Nanobody design against a YolD-like family protein

The target is a YolD-like family protein from Mycoplasmatota.

Target sequence: MYNDRGIIKWAPFDALVGFNDLIKEMLNNKNKIEKPILNEDRLEKMDRIIKYAINKNLELEITYYETGFIKIIYGYIKKIDIYNRNVLLQSNFLIKIDDVINLNI

Starting nanobody, numbered sequentially along the chain, as is the target: QVQLVESGGGLVQAGGSLRLSCAASRRIPDSYAVAWFRQAPGKEREFVAKISWDDGTTTYGDSVKGRFTISRDNAEYLVYLQMDSLKPEDTAVYYCAAGVDLPGLVAPGYFVYWGQGTQVTVSS

Predicted complex (target, then binder):
């Protein structure tokens, strides 16, 4: 009896790609940080800044937390949805209010 | 956005002093902190010192406390690191970094703007 293996395959390329993906995942998890807890003074400052930026139609530097990382985006506020707790930028980028860490004009 | 450029690195004998400077491309927001980190070959990036931009509060890593001093010059958009009593183990690339001032949090991931680094070499 002969089992035809067809074309002889060397080390599978998928296994090498899977290993690289695992290494990237381990490195990303290692570099993740915890979401910071904001004090009342910062929360009050952010409230004042966002209201002023909306009133004067000013671009904001928005610092926010996303799945283990801190990110920055610049934009103008289109809408604040207090009930769904979202901030919508005029670019249509959506940020959860609870993930915002800092605001600057 | 903020761009940071370090200067002042070089070669110095053990026991000597160096002053590093970090120039910011624009006024640093009061909500920010500026920090120095360092990285020796084969090691993780280590927190050195941090200054809160609003009130000037400073924080130091245990390995440099009492020897290094962080300070600022708001008018010139400059942050300094005065390094005294240098040891060979202080040899590293030193990075200036900036981000939201988050008390008690000194991991590199909390800082969003980074300079290119300046080499400090302390010889025996």
């Amino acid at each position: 009896m002969y089992n035809d293996r067809g074309i002889i395959k060397w080390a599978p390329f998928d296994a090498l790609v899977g290993f690289n993906d695992l290494i990237k995942e381990m490195l990303n998890n290692k570099n993740k940080i915890e979401k910071p807890i904001l004090n009342e003074d910062r929360l009050e400052k952010m409230d004042r800044i966002i209201k002023y930026a909306i009133n004067k139609n000013l671009e904001l530097e928005i610092t926010y937390y996303e799945t283990g990382f801190i990110k920055i985006i610049y934009g103008y506020i289109k809408k604040i949805d207090i009930y769904n707790r979202n901030v919508l930028l005029q670019s249509n980028f959506l940020i959860k209010i609870d993930d915002v860490i800092n605001l600057n004009i | 956005q903020v761009q940071l450029v370090e200067s002042g690195g070089g070669l110095v004998q053990a026991g000597g002093s160096l002053r590093l400077s970090c120039a910011a491309s624009r006024r640093i927001p009061d909500s920010y902190a500026v920090a120095w980190f360092r990285q020796a070959p084969g090691k993780e990036r280590e927190f050195v010192a941090k200054i809160s931009w609003d009130d000037g509060t400073t924080t130091y890593g245990d390995s440099v406390k009492g020897r290094f001093t962080i300070s600022r010059d708001n008018a010139e958009y400059l942050v300094y690191l005065q390094m005294d009593s240098l040891k060979p183990e202080d040899t590293a690339v030193y990075y200036c970094a900036a981000g939201v001032d988050l008390p008690g949090l000194v991991a590199p991931g909390y800082f969003v703007y980074w300079g290119q680094g300046t080499q400090v070499t302390v010889s025996s």

The structures and effects on binding described here are computed predictions, plausible but unmeasured.

The first trial changes the nanobody's tyrosine 110, in CDR3, to valine, and the result is predicted to bind much worse than the starting design. The tyrosine lies against the target's Ile33, Pro36 and Ile70 and hydrogen bonds to the backbone of Glu34. Valine only grazes the two isoleucines, so it is probably too short to span this hydrophobic patch. The starting design remains the reference.

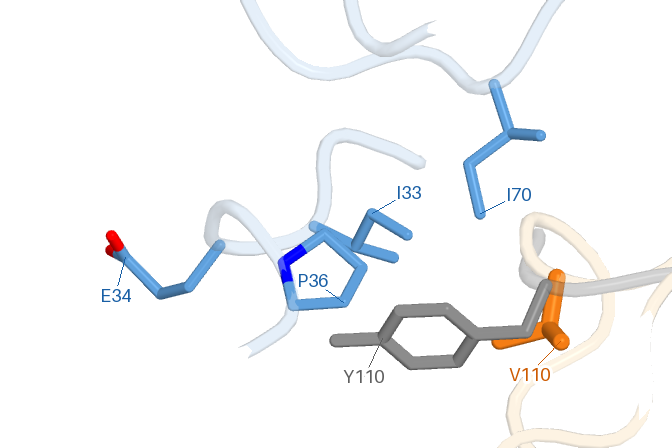
Tyrosine 110 to valine beside target Ile33, Glu34, Pro36 and Ile70, with the old side chain gray, the new one orange and target residues blue. Each close-up shows one of several predicted models, with close polar atoms joined by dashes; the description keeps to bonds found in a majority of the models.

Changing tyrosine 32 to phenylalanine, in CDR1, is predicted to weaken binding. Without the hydroxyl, the hydrogen bond to the target's Glu61 disappears, and the ring makes only faint contact. The nanobody's neighboring Ser31 also loses its bond to target Asn104, suggesting that the hydroxyl helps position the loop in this design.

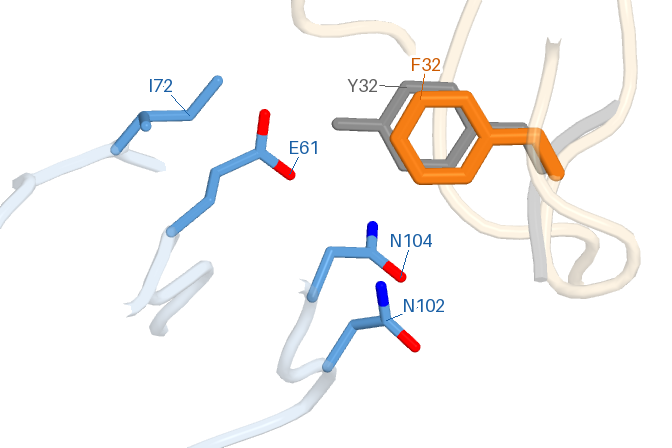
Tyrosine 32 to phenylalanine, with target Glu61, Ile72, Asn102 and Asn104.

The next trial combines proline 29 to serine, leucine 102 to isoleucine, leucine 105 to lysine and tyrosine 110 to tryptophan, and is predicted to bind better. Ser29 keeps the contact with target Asn104 and adds a hydrogen bond to Asn102, while Ile102 rests on target Pro36 as leucine did. Lys105 trades contact with that proline for a salt bridge to target Glu34. Trp110 covers the same hydrophobic patch as tyrosine and lies against Glu34 instead of bonding to its backbone.

In CDR1, Asp30 gains a salt bridge to target Lys45, and Tyr32 shifts its hydrogen bond from target Glu61 to Thr63. No single edit can take the credit, and all four enter the new reference.

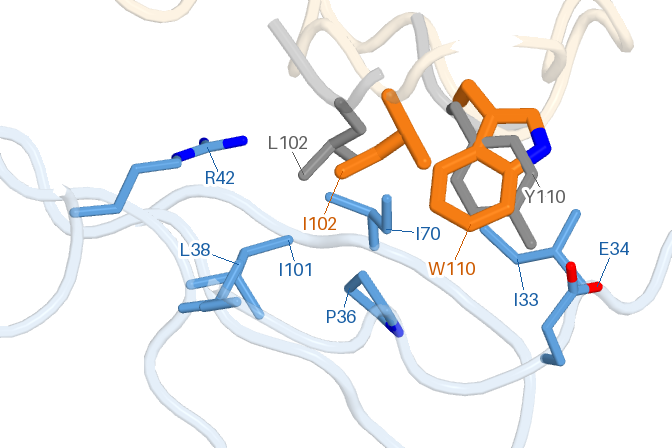
Tyrosine 110 to tryptophan and leucine 102 to isoleucine, with target Ile33, Glu34, Pro36, Leu38, Arg42 and Ile70.

With serine 29 changed to leucine, the nanobody is predicted to bind far more weakly. Serine engages the target's Asn102 and Asn104, whereas leucine finds no stable partner, and the nearby Asp30 salt bridge is lost. A bulky side chain without a hydroxyl seems poorly suited to these polar strand residues.

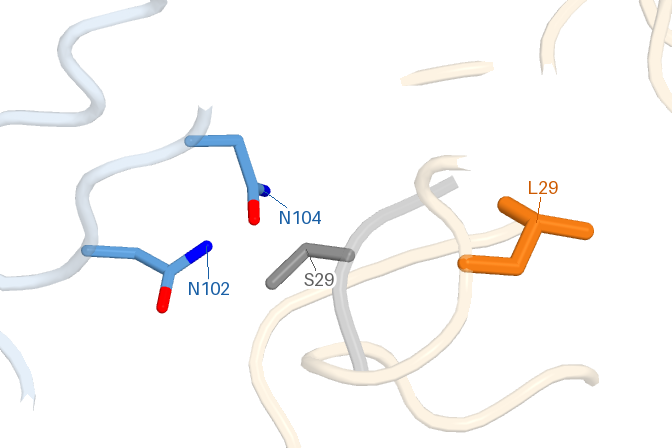
Serine 29 to leucine, with target Asn102 and Asn104.

Tyrosine 32 to lysine is predicted to be very harmful. Lysine forms a salt bridge with target Glu61, but gives up the tyrosine's contacts with Thr63 and Asn102. The nanobody's Ser29 switches its hydrogen bond from target Asn102 to Asn104, and Asp30 loses target Lys45. The new charge pair apparently cannot pay for the rearrangement of CDR1.

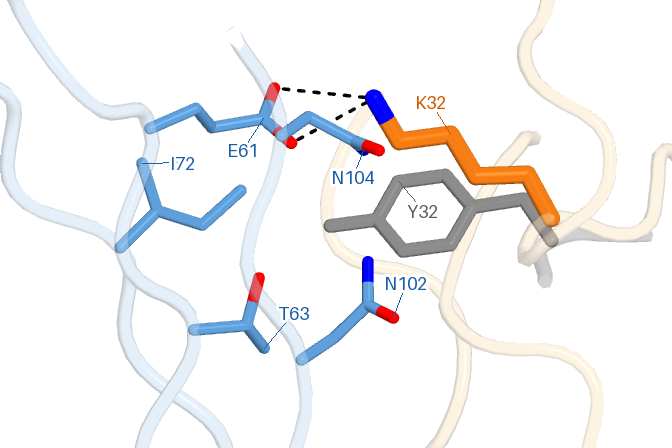
Tyrosine 32 to lysine, with target Glu61, Thr63, Ile72, Asn102 and Asn104.

Changing tyrosine 32 to tryptophan is also predicted to make binding much worse. The larger ring loses the bond to target Thr63 and only brushes Glu61 and Asn102, while the nanobody's Ser29 and Asp30 lose their contacts. It may be too bulky to let CDR1 settle against the target.

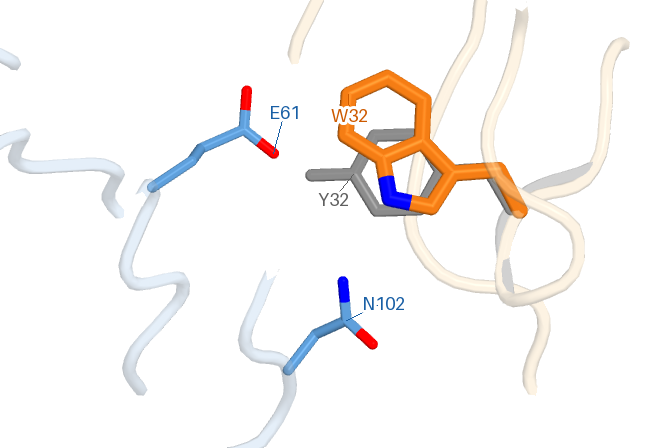
Tyrosine 32 to tryptophan near target Glu61 and Asn102, with the old binder laid onto the new pose.

In CDR3, tyrosine 113 to asparagine is predicted to bind much more weakly. The tyrosine hydrogen bonds to the target's Glu61 and Tyr74 and lies against Glu61 and Ile72. Asparagine holds none of these contacts. Although it can form hydrogen bonds, it probably lacks both the reach and the flat surface needed here.

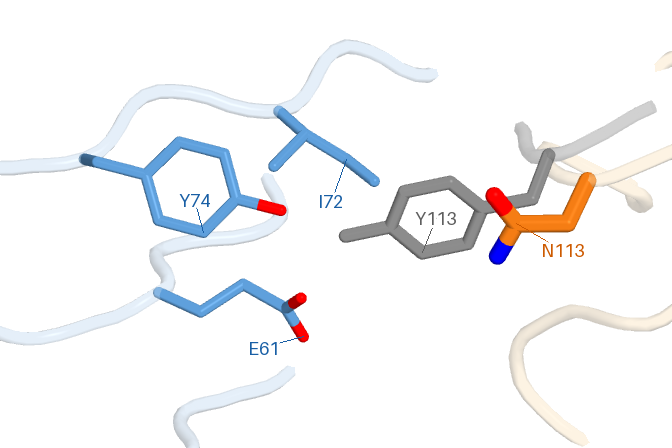
Tyrosine 113 to asparagine, with target Glu61, Ile72 and Tyr74.

Glycine 109 to tyrosine is predicted to be very harmful. The glycine sits at the edge of the interface, just reaching target Ile33 and Ile70, and with tyrosine the complex has no reliable predicted arrangement. Contacts therefore cannot explain the result, though CDR3 may need glycine's small size or backbone freedom.

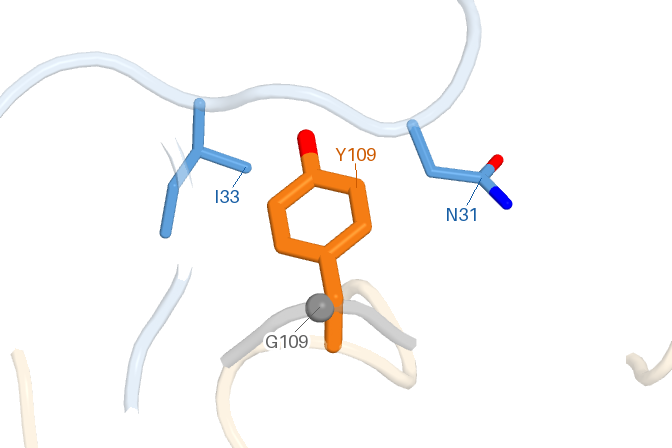
Glycine 109 to tyrosine, with target Asn31 and Ile33.

Tyrosine 32 to phenylalanine is tried again, now on the four-edit reference, and is predicted to bind more tightly. The ring stays against target Asn102 while giving up the hydrogen bond to Thr63, and the nanobody's Val100 gains contact with target Ile70. In the starting design, the same edit removed a bond to Glu61, which this reference already lacks. The hydroxyl's value thus seems to depend on its surroundings, although the contacts do not fully explain the gain. Phe32 is carried forward.

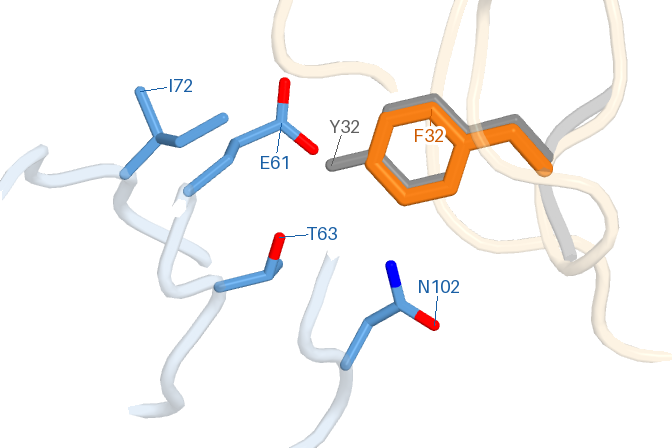
Tyrosine 32 to phenylalanine, with target Glu61, Thr63, Ile72 and Asn102.

Isoleucine 102 to phenylalanine, in CDR3, is predicted to be helpful. Isoleucine rests only on the target's Pro36, whereas the ring also reaches Leu38 in the same loop and Arg42 on a helix. Covering more of this largely nonpolar surface probably accounts for the gain. The nanobody's Val100 also shifts from target Ile70 toward Thr63 and Asn102, and Phe32 loosens its contact with Asn102. This design becomes the reference.

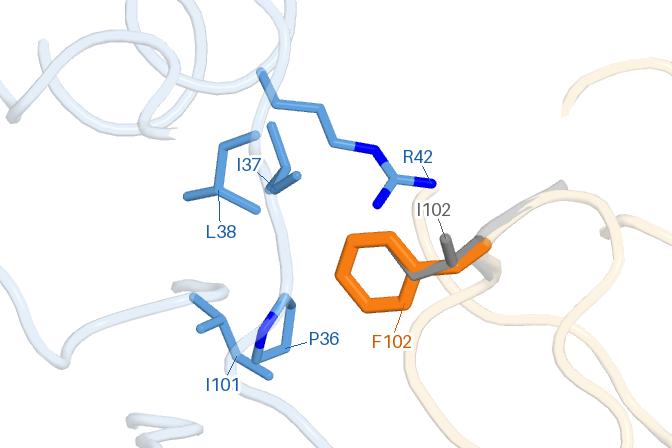
Isoleucine 102 to phenylalanine, with target Pro36, Ile37, Leu38, Arg42 and Ile101.

Changing phenylalanine 102 to tyrosine gives a design predicted to bind worse. Tyrosine still meets target Pro36 and Arg42 and adds a hydrogen bond to the arginine, but loses Leu38. The nonpolar contact appears to be worth more than the new bond.

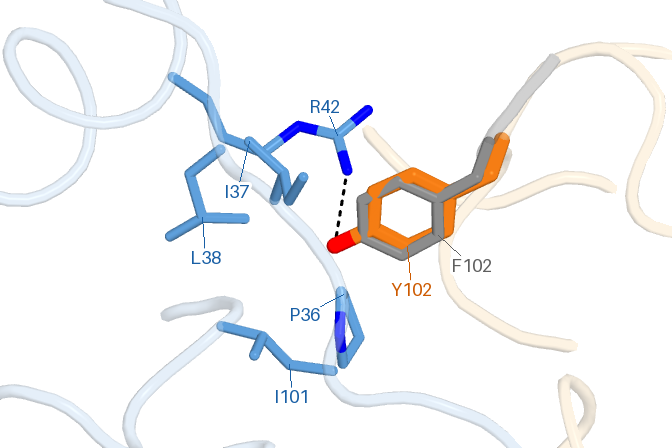
Phenylalanine 102 to tyrosine, with target Pro36, Ile37, Leu38, Arg42 and Ile101.

Together, serine 29 to proline, aspartate 101 to glutamate, lysine 105 to glycine and valine 112 to alanine are predicted to bind far worse. The modelled complex is too uncertain to yield new contacts. The edits remove the side chains that bond to target Asn102 and Glu34 and shorten the one resting on Ile70 and Ile72, but their effects cannot be separated.

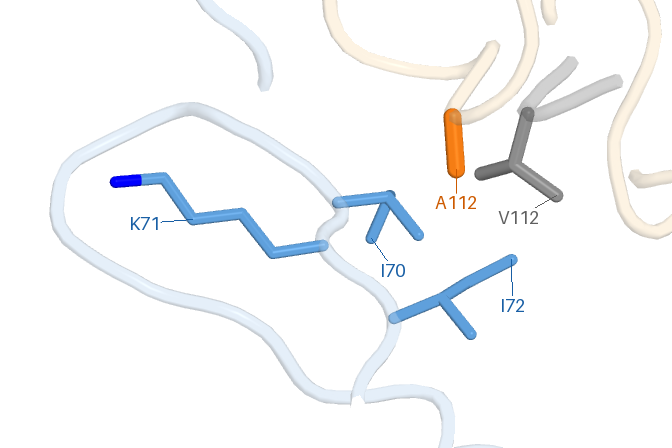
Valine 112 to alanine, with target Ile70, Lys71 and Ile72.

Phenylalanine 102 to glutamate is predicted to bind more weakly. Glutamate forms a salt bridge with target Arg42 but abandons Pro36 and Leu38, and the nanobody's Asp101 loses its backbone hydrogen bond to that arginine. As with tyrosine, a polar link to Arg42 seems a poor exchange for hydrophobic contact.

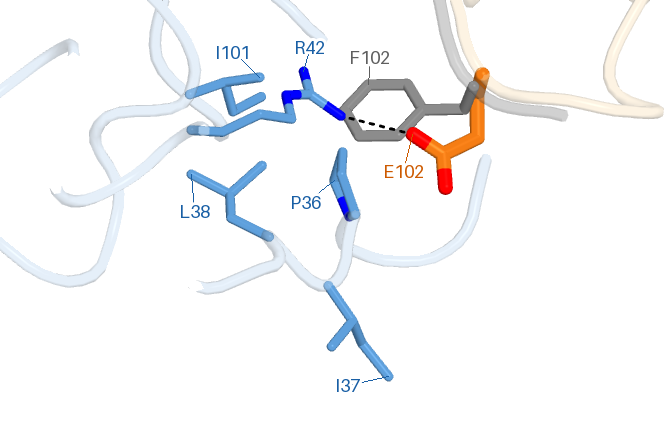
Phenylalanine 102 to glutamate, with target Pro36, Ile37, Leu38, Arg42 and Ile101.

Valine 112 to tryptophan, in CDR3, is predicted to be very harmful. Tryptophan keeps the valine's contacts with target Ile70 and Ile72 and adds Thr63 and Ile101. In CDR1, however, Arg27 loses its hydrogen bonds to target Asn104 and the Ile105 backbone, and Ser29 loses its bond to Asn102. The large ring may wedge the nanobody out of position, gaining contact locally at a greater cost elsewhere.

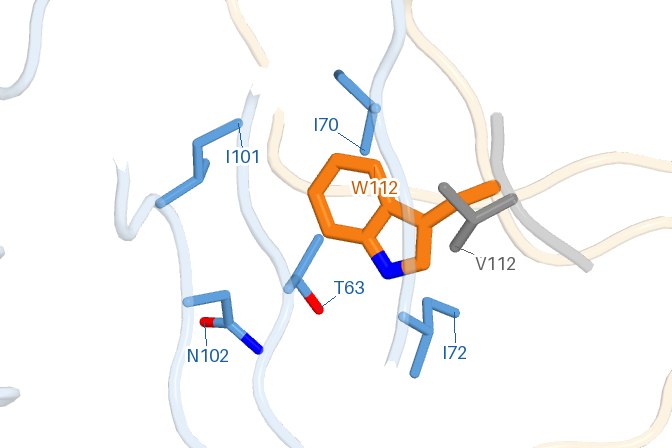
Valine 112 to tryptophan, with target Thr63, Ile70, Ile72, Ile101 and Asn102.

A design combining arginine 27 to leucine, aspartate 30 to serine, phenylalanine 102 to tyrosine and tyrosine 113 to aspartate is predicted to bind much worse. No dependable binding mode emerges. Tyr102 was already unfavorable alone, Leu27 cannot make the arginine's side-chain hydrogen bonds, and Asp113 would put a negative charge near target Glu61. Any of these could contribute.

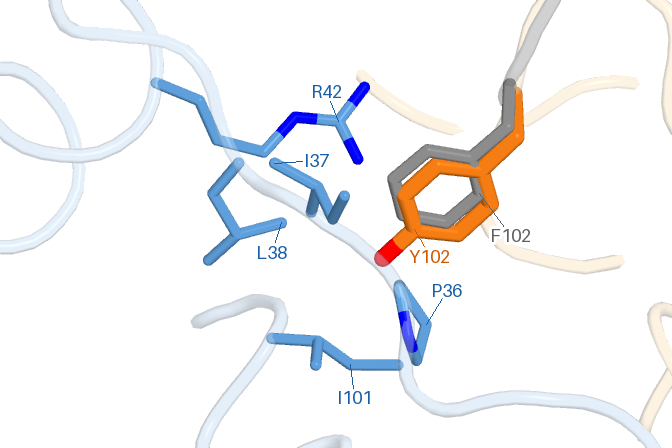
Phenylalanine 102 to tyrosine, with target Pro36, Ile37, Leu38, Arg42 and Ile101.

Serine 31 to glutamine, valine 100 to threonine, lysine 105 to tyrosine and glycine 109 to isoleucine are jointly predicted to weaken binding greatly. Again the nanobody's placement is uncertain. In the reference, Ser31 bonds to target Asn102, Val100 lies against Thr63, Ile101 and Asn102, and Lys105 pairs with Glu34. Replacing Gly109 was unfavorable before, but this trial cannot isolate its role.

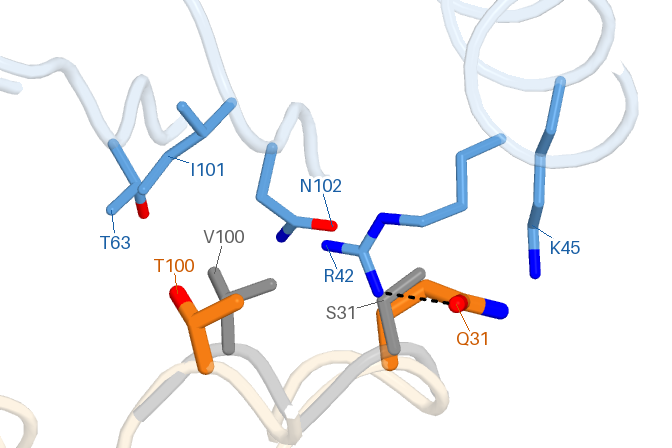
Valine 100 to threonine and serine 31 to glutamine, with target Arg42, Lys45, Thr63, Ile101 and Asn102.

With arginine 27 to lysine, serine 29 to threonine, aspartate 101 to tyrosine and tyrosine 113 to arginine, the nanobody is predicted to bind far more weakly. Lys27 has no lasting contact, and Thr29 only skims target Asn102 and Asn104. Arg113 keeps the bond to target Tyr74 but loses Glu61 and Ile72, while Tyr101 preserves the backbone bond to Arg42. The losses at positions 27, 29 and 113 are the likeliest causes.

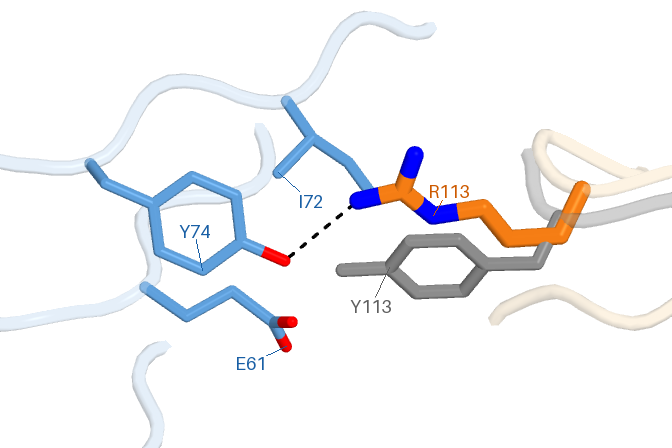
Tyrosine 113 to arginine, with target Glu61, Ile72 and Tyr74.

Serine 31 to glycine, phenylalanine 32 to leucine, phenylalanine 102 to leucine and tyrosine 113 to isoleucine are together predicted to be very harmful. Gly31 loses the bond to target Asn102, and Leu32 makes only light contact. Leu102 retains just target Pro36, and Ile113 scarcely reaches Ile72. CDR1 finds new hydrogen bonds through Ser29 and the Asp30 backbone but loses those of Arg27, and apparently cannot offset the combined losses.

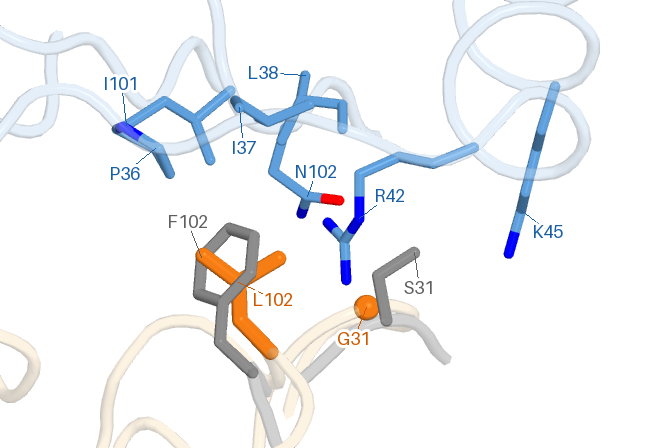
Phenylalanine 102 to leucine and serine 31 to glycine, with target Pro36, Leu38, Arg42, Lys45 and Asn102.

Aspartate 101 to serine is predicted to be harmless, leaving binding about the same. Both residues hydrogen bond to target Arg42 through their backbone, which probably explains why the side chain matters little. The reference keeps Asp101.

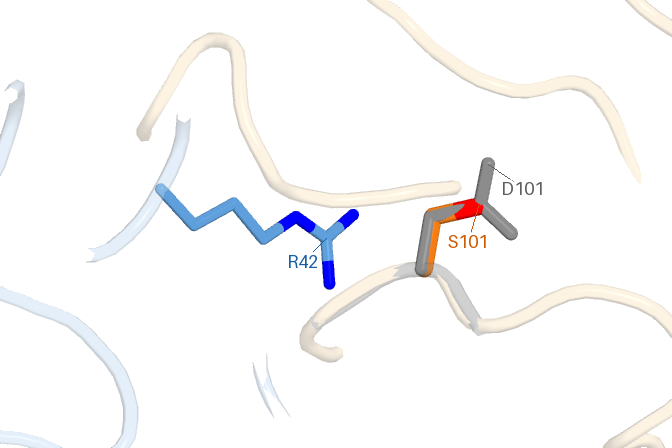
Aspartate 101 to serine, with target Arg42.

The best design overall carries proline 29 to serine, tyrosine 32 to phenylalanine, leucine 102 to phenylalanine, leucine 105 to lysine and tyrosine 110 to tryptophan. It is predicted to bind much more tightly than the starting nanobody, with a confidently modelled interface.

Final sequence: QVQLVESGGGLVQAGGSLRLSCAASRRISDSFAVAWFRQAPGKEREFVAKISWDDGTTTYGDSVKGRFTISRDNAEYLVYLQMDSLKPEDTAVYYCAAGVDFPGKVAPGWFVYWGQGTQVTVSS

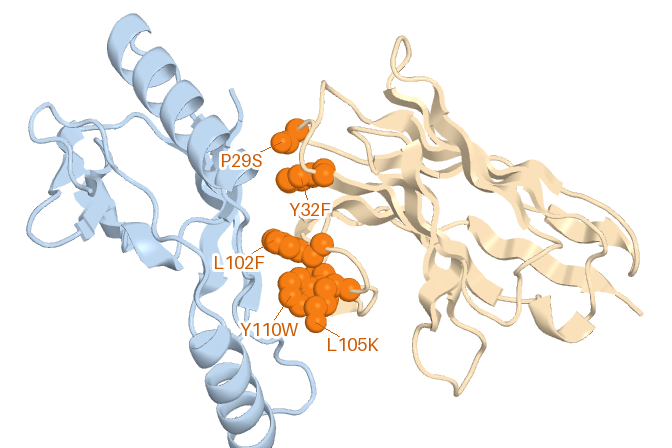
The whole final complex, with the target pale blue, the nanobody pale orange and the side chains that differ from the start as orange spheres.

For this target, the predictions favor aromatic side chains at three CDR3 positions. Phenylalanine suits position 102, over target Pro36, Leu38 and Arg42. Tryptophan or tyrosine suits 110, over target Ile33, Pro36 and Ile70, and tyrosine suits 113, where it rests on Ile72 and bonds to Glu61 and Tyr74. Around them, the favored design keeps compact valines at 100 and 112 and glycine at 109. Its Lys105 pairs with target Glu34, though that benefit is never isolated, and position 101 tolerates serine as well as aspartate.

In CDR1, the predictions favor Arg27, Ser29 and Ser31 bonding to the target's Asn102, Asn104 and Ile105 backbone, with phenylalanine at 32 once the other edits are present. They argue against bulk at 29, 109 and 112, lysine or tryptophan at 32, and short side chains at 110 and 113. They also discourage adding a salt bridge or hydrogen bond at the expense of the nonpolar contact at 102 or the existing CDR1 bonds.